# Side-chain changes in a minibinder against AF_1786

The target was AF_1786, an uncharacterized protein from Archaeoglobus fulgidus: MRSEVVNMLEYLYPLRTYLIVSGVEKPNVMTADWVVPLSFSPQLLGVAIGHSRYTHSLIKECGEFVVAVPTIELLKDVWKAGTLSGAKENKMEKLSLTLVESKKVKVPSIKECQANLECRVVKEVETGDHTLFVGEILHVTHGDAFKDGKPDINYKFVMHASFGKNFTTNSSERFEP

The starting design was a 66-residue minibinder: KKDSVSDEDVVSMLDKLDEAKSSDNEEFNAAVDLLYSQFFQGALDADEIRRKAEELAAEYGVDLDQ

Here is the predicted structure of the unmutated complex.
Amino acid sequence: MRSEVVNMLEYLYPLRTYLIVSGVEKPNVMTADWVVPLSFSPQLLGVAIGHSRYTHSLIKECGEFVVAVPTIELLKDVWKAGTLSGAKENKMEKLSLTLVESKKVKVPSIKECQANLECRVVKEVETGDHTLFVGEILHVTHGDAFKDGKPDINYKFVMHASFGKNFTTNSSERFEP
Amino acid sequence: KKDSVSDEDVVSMLDKLDEAKSSDNEEFNAAVDLLYSQFFQGALDADEIRRKAEELAAEYGVDLDQ
Repeated sequence: MRSEVVNMLEYLYPLRTYLIVSGVEKPNVMTADWVVPLSFSPQLLGVAIGHSRYTHSLIKECGEFVVAVPTIELLKDVWKAGTLSGAKENKMEKLSLTLVESKKVKVPSIKECQANLECRVVKEVETGDHTLFVGEILHVTHGDAFKDGKPDINYKFVMHASFGKNFTTNSSERFEP
Repeated sequence: KKDSVSDEDVVSMLDKLDEAKSSDNEEFNAAVDLLYSQFFQGALDADEIRRKAEELAAEYGVDLDQ
């Protein structure tokens, strides 16, 4: 058995899946699973972006990004955003996603997503073949999947279930410890 | 033969490998899923994924030209 065939990162799956927007003049949308909350004060999150992704260069250039939260009906766009090159002129025409003006950053938000977290980069950490971009959350806009800052788990958020083309969603069943 | 490889070509190659998965070959199935993730996460660029996909196809007898 080849040790390189078994990748230990998969033991962290399933993970939530998000869309990352960056770029001001020519915005790009990328799909990312590796998003983590980092701090309450200031409110920080991290996004690990692979060095070969076009969005990596955009975030380094403009210092801003938006983390957008998709629901499962957007799955086709989630897949396309993760596999289409952002450098190509017609990428946004191939997606059923609408970019709209953000409130606190120059990078646009995604209209169809249930939340848009508008971030300013405050730190970058090199983490092997990825850069961890640490962003301060400056503003959040949201749709009906959130009320009073709480997610409505009757909405089906996108989750990457395991490596490959394997996606799932959250359960709507509630449990108390 | 090809001077460059597009992201669309790479996805097509990975999709063909995915279609060749079987319950009898867990090692192959896992290798295909790993290649998708390395491409999807941006750990490897399109050229390196293409080379690895071709190597995997050759190792397991998968025809990528169909």

Binder helix 2 lay across a site that included the target's aromatic W34, W79 and F163, and the end of that helix and the following loop paired backbone to backbone with target G50 and S52. Helix 1 met target T83, S85 and K165, while helix 3 reached target R2. All structures and effects on binding described here were computed, and none was measured.

## Round 1: position 45

The first mutation was D to T at position 45, in a binder loop where the aspartate grazed target S52. Relative to the starting design, it made a slightly better predicted binder, which became the current lead.

The threonine also just grazed that serine, while binder S37 gained a hydrogen bond to the backbone of target G164. Nothing at position 45 itself explained the gain.

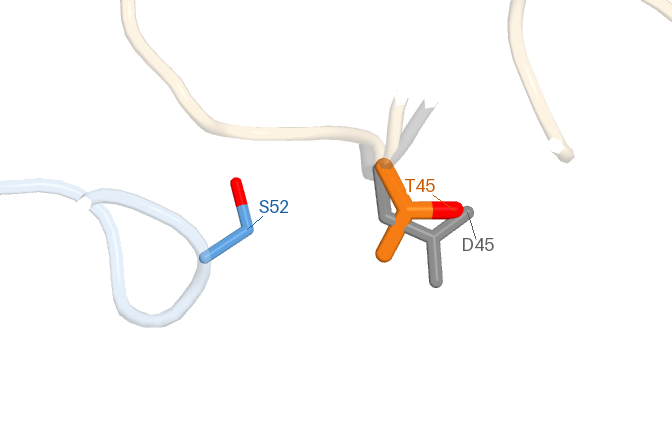
D to T at position 45 beside target S52, with the old side chain in gray, the new in orange and the target in blue. Only one of the repeated predictions is pictured each time, with dashes for its possible hydrogen bonds; the text goes by what most predictions agree on, which may be fewer bonds.

## Round 2: positions 5, 7 and 11

This round combined V to D at position 5, a loop residue with no lasting contact, with D to F at position 7 and V to I at position 11 in helix 1. Binder D7 had rested against target L84 and S85, hydrogen-bonding to the latter's backbone, and V11 against target T83. The predicted effect was to strengthen binding slightly, and all three were carried forward.

F7 and I11 kept those neighbors, without the hydrogen bond, and binder S4 now met target K88. Larger nonpolar side chains may have covered this patch better, but no mutation was isolated.

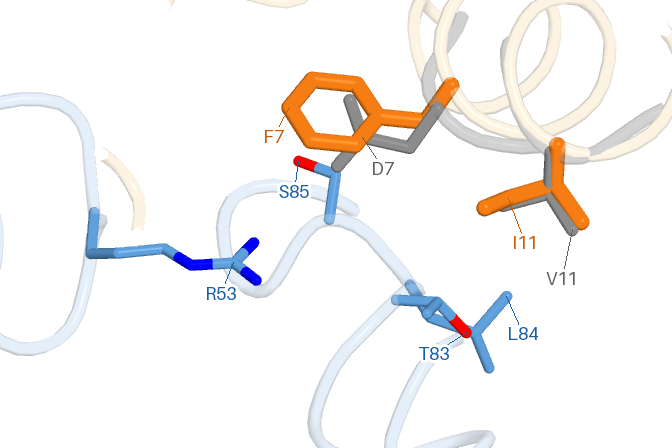
D to F at position 7 and V to I at position 11, with target R53, T83, L84 and S85.

## Round 3: positions 3, 4 and 24

Next came three loop mutations: D to P at position 3, S to P at position 4 and D to G at position 24. Binder D3 and S4 had touched target K88, D3 through a salt bridge, while D24 had no regular partner. Modelled binding held about steady, and the current lead stayed.

None of the new residues engaged the target consistently. Binder E59 lost its salt bridge to target R2, and the backbone of binder L44 gained a hydrogen bond to target S52, perhaps offsetting the losses.

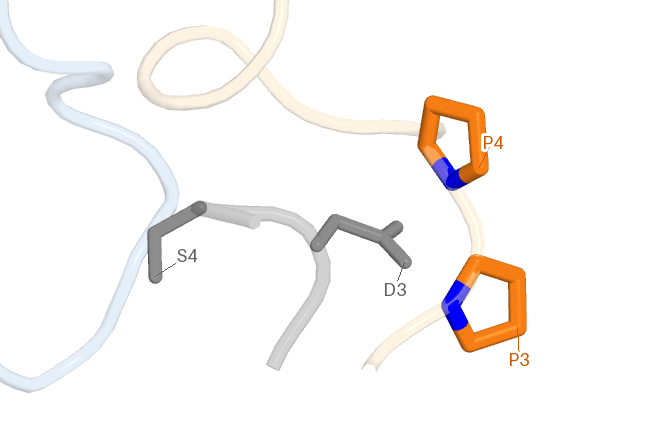
D to P at position 3 and S to P at position 4, with the old binder laid onto the new pose.

## Round 4: positions 3 and 40

D to E at position 3 was paired with F to M at position 40. Binder D3 had bridged to target K88, and F40, in helix 2, had sat among target T31, W79, G82, T83 and H160. One would expect this variant to bind slightly more tightly than the current lead, which it replaced.

E3 only skimmed target S52, S85 and A87. M40 retained target W79, G82 and T83, along with a backbone hydrogen bond to target R53. Binder Q41 and G42 gained backbone pairing with target G50 and H51, so a flexible side chain may have let the turn settle, though either mutation could have contributed.

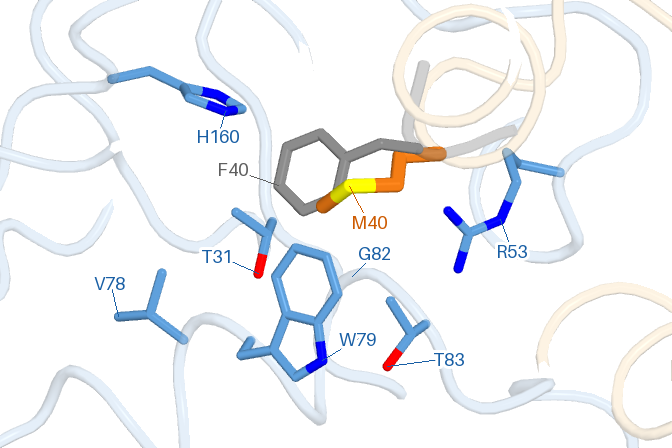
F to M at position 40 among target T31, R53, W79, G82, T83 and H160.

## Round 5: positions 1 and 37

Here the mutations were K to T at position 1, which had brushed target A87, and S to Y at position 37 in helix 2. The serine had lain against target F163 and hydrogen-bonded to the backbone of target G164. Predicted affinity stood below that of the current lead, and neither was kept.

T1 had no stable contact. Y37 lay against target W34 and F163 and hydrogen-bonded to target Y13 and W34, but the bond to G164 was gone and binder Q41 lost its packing against W34. The bulky ring probably competed with existing interactions.

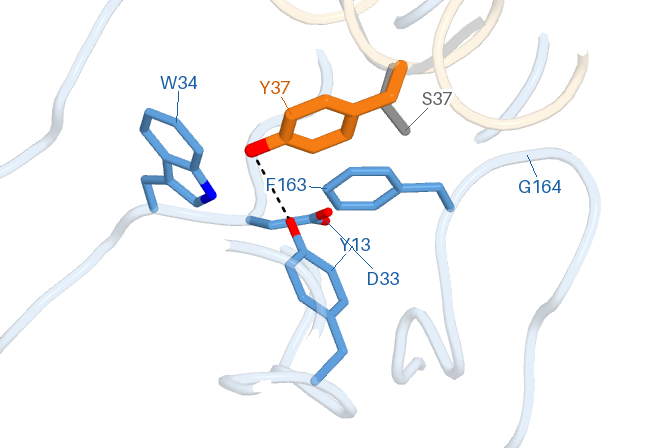
S to Y at position 37, with target Y13, W34, F163 and G164.

## Round 6: positions 7, 27 and 43

This variant carried F to D at position 7, E to D at position 27 in helix 2, and A to V at position 43 in the following loop. The phenylalanine had touched target L84 and S85, the glutamate target M1, and the alanine target D129. The computed affinity roughly equaled that of the current lead, which was retained.

D7 recovered its hydrogen bond to the backbone of target S85 but sat near the like charge of target E89. D27 made only glancing contacts, and V43 still met target D129. Gains and losses may have canceled.

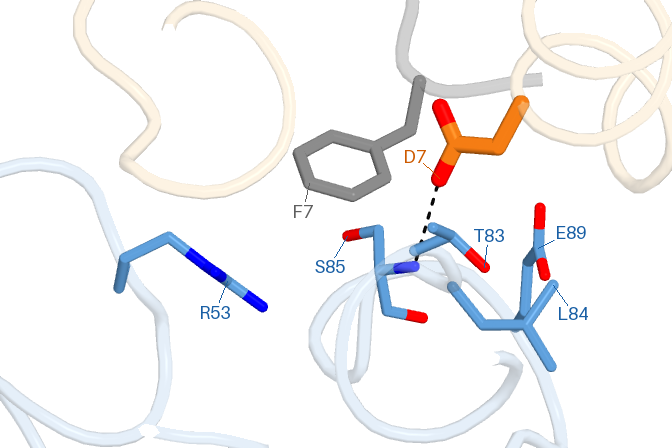
F to D at position 7, with target L84, S85 and E89.

## Round 7: position 33

D to W at position 33 replaced a helix 2 aspartate lying against target F163 and G164. Relative to the current lead, this made a far poorer predicted binder, and it was dropped.

The variant could not be placed reliably on the target, so its contacts are unknown. An indole may simply be too large beside that target loop.

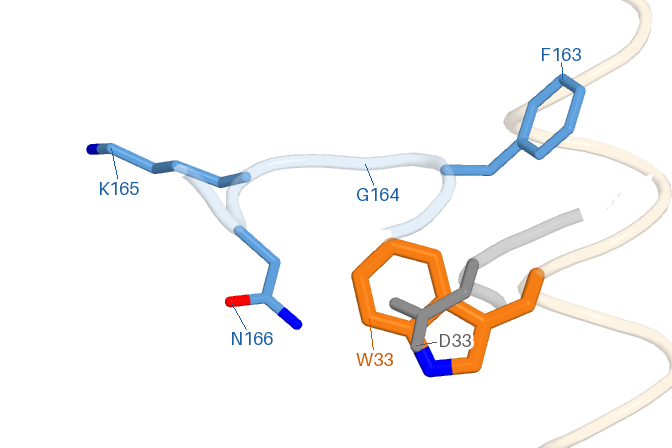
D to W at position 33, with target F163, G164, K165 and N166.

## Round 8: positions 4, 40 and 45

S to D at position 4 and M to T at position 40 came with T to D at position 45, which undid round 1. Binder S4 had touched target K88, M40 had nestled against target W79, G82 and T83, and T45 had grazed target S52. Together they were predicted to strengthen binding, and the variant became the current lead.

D4 and D45 lightly touched target S85 and S52, respectively. T40 kept the backbone hydrogen bond to target R53 but gave up the methionine's packing. These contacts did not account for the improvement.

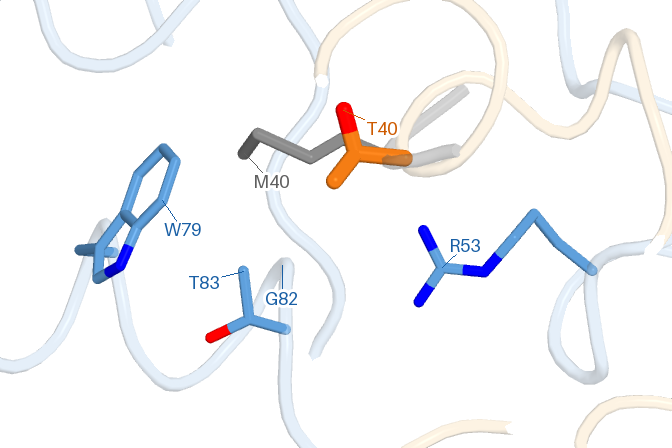
M to T at position 40, with target R53, W79, G82 and T83.

## Round 9: position 18

D to Q at position 18 altered a helix 1 residue in marginal contact with target K165. Modelled binding deteriorated sharply against the current lead, and the aspartate stayed.

The glutamine's contact was equally marginal, but the binder shifted. Its F7 left target L84 and S85, and its E8 lost a salt bridge to target K88. Negative charge near K165 may help orient helix 1, although so light a contact hardly explains so large an effect.

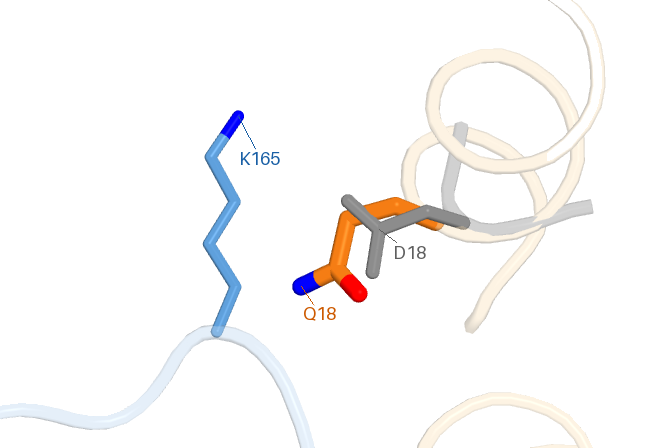
D to Q at position 18 beside target K165.

## Round 10: positions 3, 7 and 11

The mutations were E to T at position 3, F to N at position 7 and I to H at position 11. In the current lead, E3 formed a salt bridge with target R53 and hydrogen bonds with target Y54, S85 and G86. F7 covered target R53 and T83 through S85, and I11 met target T83. One would expect the variant to bind far more weakly, and it was set aside.

T3 disengaged, N7 kept only target S85, and H11 stayed against target T83. Binder D15 also lost its salt bridge to target K165. Removing a polar anchor and nonpolar cover together probably loosened this side of the interface.

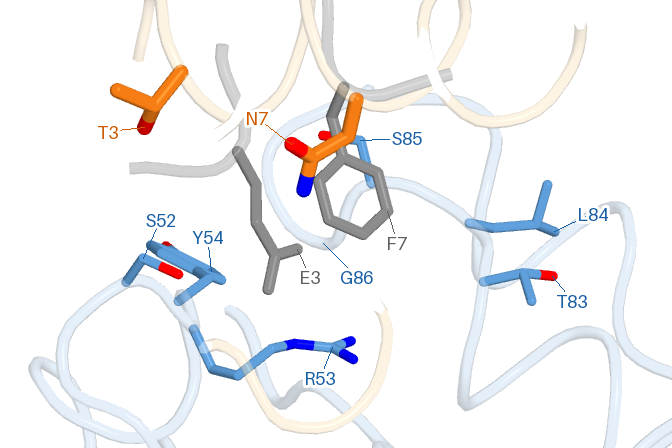
E to T at position 3 and F to N at position 7, with target R53, Y54, T83, L84, S85 and G86.

## Round 11: positions 27, 43 and 65

E to D at position 27 and A to V at position 43 returned, now with D to N at position 65. Binder E27 had touched target M1 and A43 target D129, while D65, in the tail, had no consistent partner. Predicted affinity stood far below that of the current lead, and none was kept.

D27 lost contact, V43 only skimmed target D129 and H130, and binder Q41 and G42 lost their backbone pairing with target G50 and S52. That disruption is a plausible cause. Yet the first two mutations were tolerated in round 6, so the surrounding sequence probably mattered.

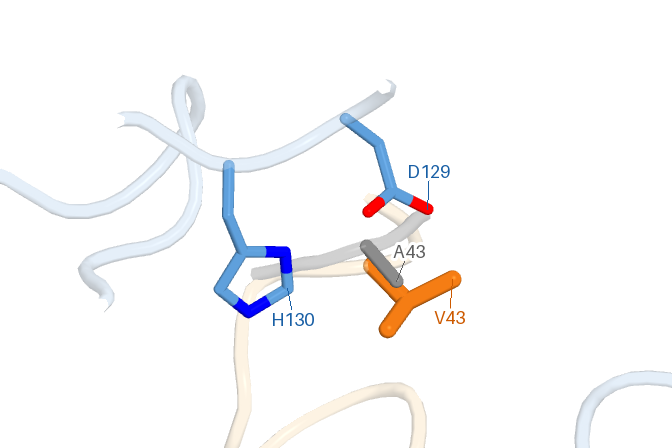
A to V at position 43, with target D129 and H130.

## Round 12: positions 7 and 11

F to Q at position 7 and I to Q at position 11 replaced the helix 1 pair covering target R53 and T83 through S85. The computed affinity trailed that of the current lead by a wide margin, and both were discarded.

Q7 touched only target S85, and Q11 hydrogen-bonded to target T83. Binder Y36 and A43 came away from target G164 and D129, respectively. New polar contacts apparently could not replace nonpolar packing. Since round 6 tolerated D7 with I11 intact, the loss cannot be assigned to position 7 alone.

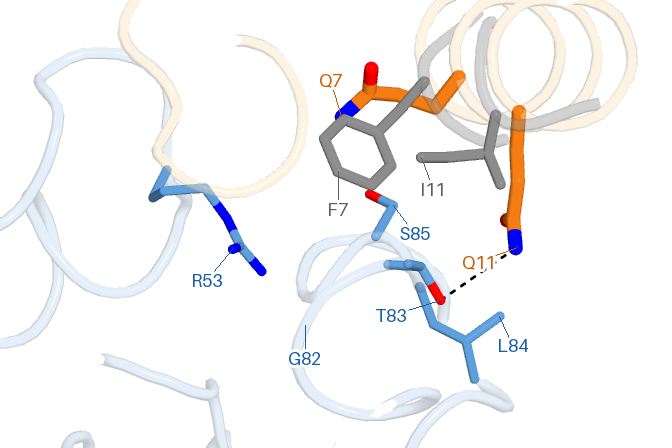
F to Q at position 7 and I to Q at position 11, with target R53, T83, L84 and S85.

## Round 13: positions 8, 31 and 43

This round joined E to T at position 8, A to D at position 31 and A to R at position 43. In helix 1, E8 had hydrogen-bonded to the backbone of target S85 and bridged to target K88. A31, in helix 2, had brushed target V5, and A43 had met target D129. Relative to the current lead, the result was a much poorer predicted binder, and it was not retained.

T8 and D31 merely grazed target E89 and E4. R43 formed a salt bridge with target D129, but the binder moved and lost its backbone pairing with target G50 and S52. The new ion pair seemingly could not make up for that and for the contacts of E8.

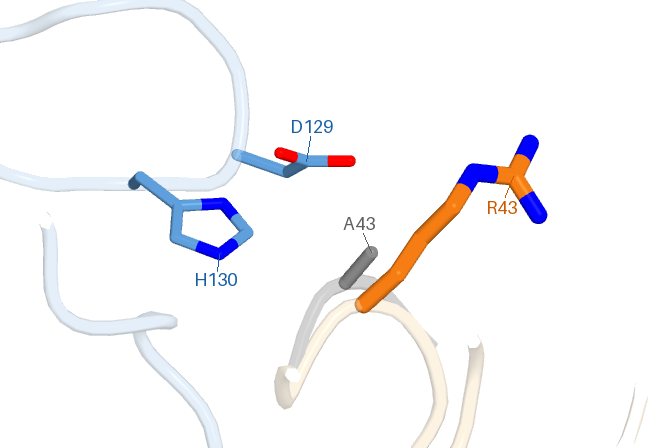
A to R at position 43, with target D129 and H130.

## Round 14: position 4

D to H at position 4 changed a loop residue that had lightly touched target S85. Its predicted effect was to weaken binding, and the current lead stood.

H4 lay against target A87 and K88 and hydrogen-bonded to both, while binder A43 lost target D129. The added contacts did not explain the decline, though removing an acid near the target's K88 may have contributed.

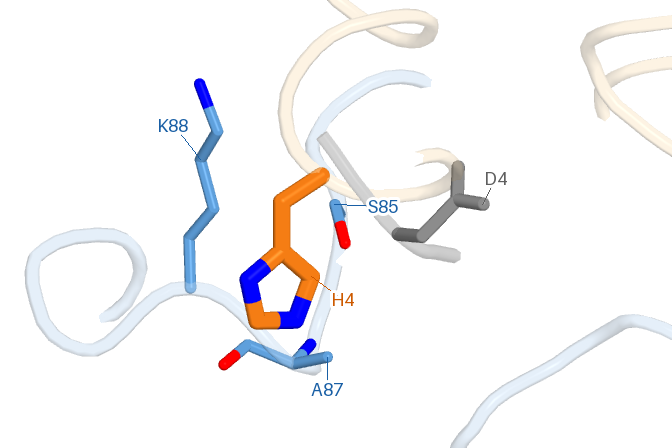
D to H at position 4, with target S85, A87 and K88.

## The best design and what the target favors

The round 8 variant ranked highest, with far better predicted binding than the start, although its modelled interface was only moderately confident. It differed from the start in carrying E3, D4, D5, F7, I11 and T40.

Its sequence was: KKEDDSFEDVISMLDKLDEAKSSDNEEFNAAVDLLYSQFTQGALDADEIRRKAEELAAEYGVDLDQ

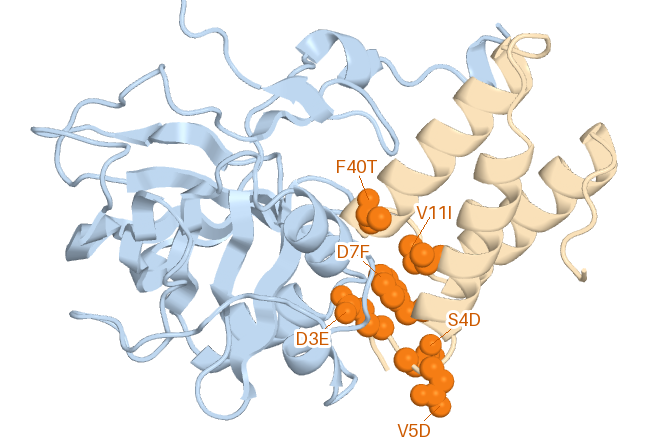
The final complex, with the target in pale blue, the binder in pale orange and side chains that differ from the start as orange spheres.

The predictions favor a nonpolar face on helix 1, with F7 and I11 over target T83 through S85, flanked by acids. Binder E3 paired with target R53, E8 with target K88 and D15 with target K165, and aspartate was preferred over the single substitutions tried at positions 4 and 18. Along helix 2 they favor compact polar residues at 33 and 37 against target F163 and G164, with the unvaried L34 and Y36 supplying packing. Threonine sufficed at position 40.

They also favor preserving the backbone pairing of binder Q41 and G42 with target G50 and S52, with alanine the safest choice at 43. They argue against bulky aromatics at 33 or 37, against making both 7 and 11 polar, and against gaining a salt bridge at the expense of that backbone pairing.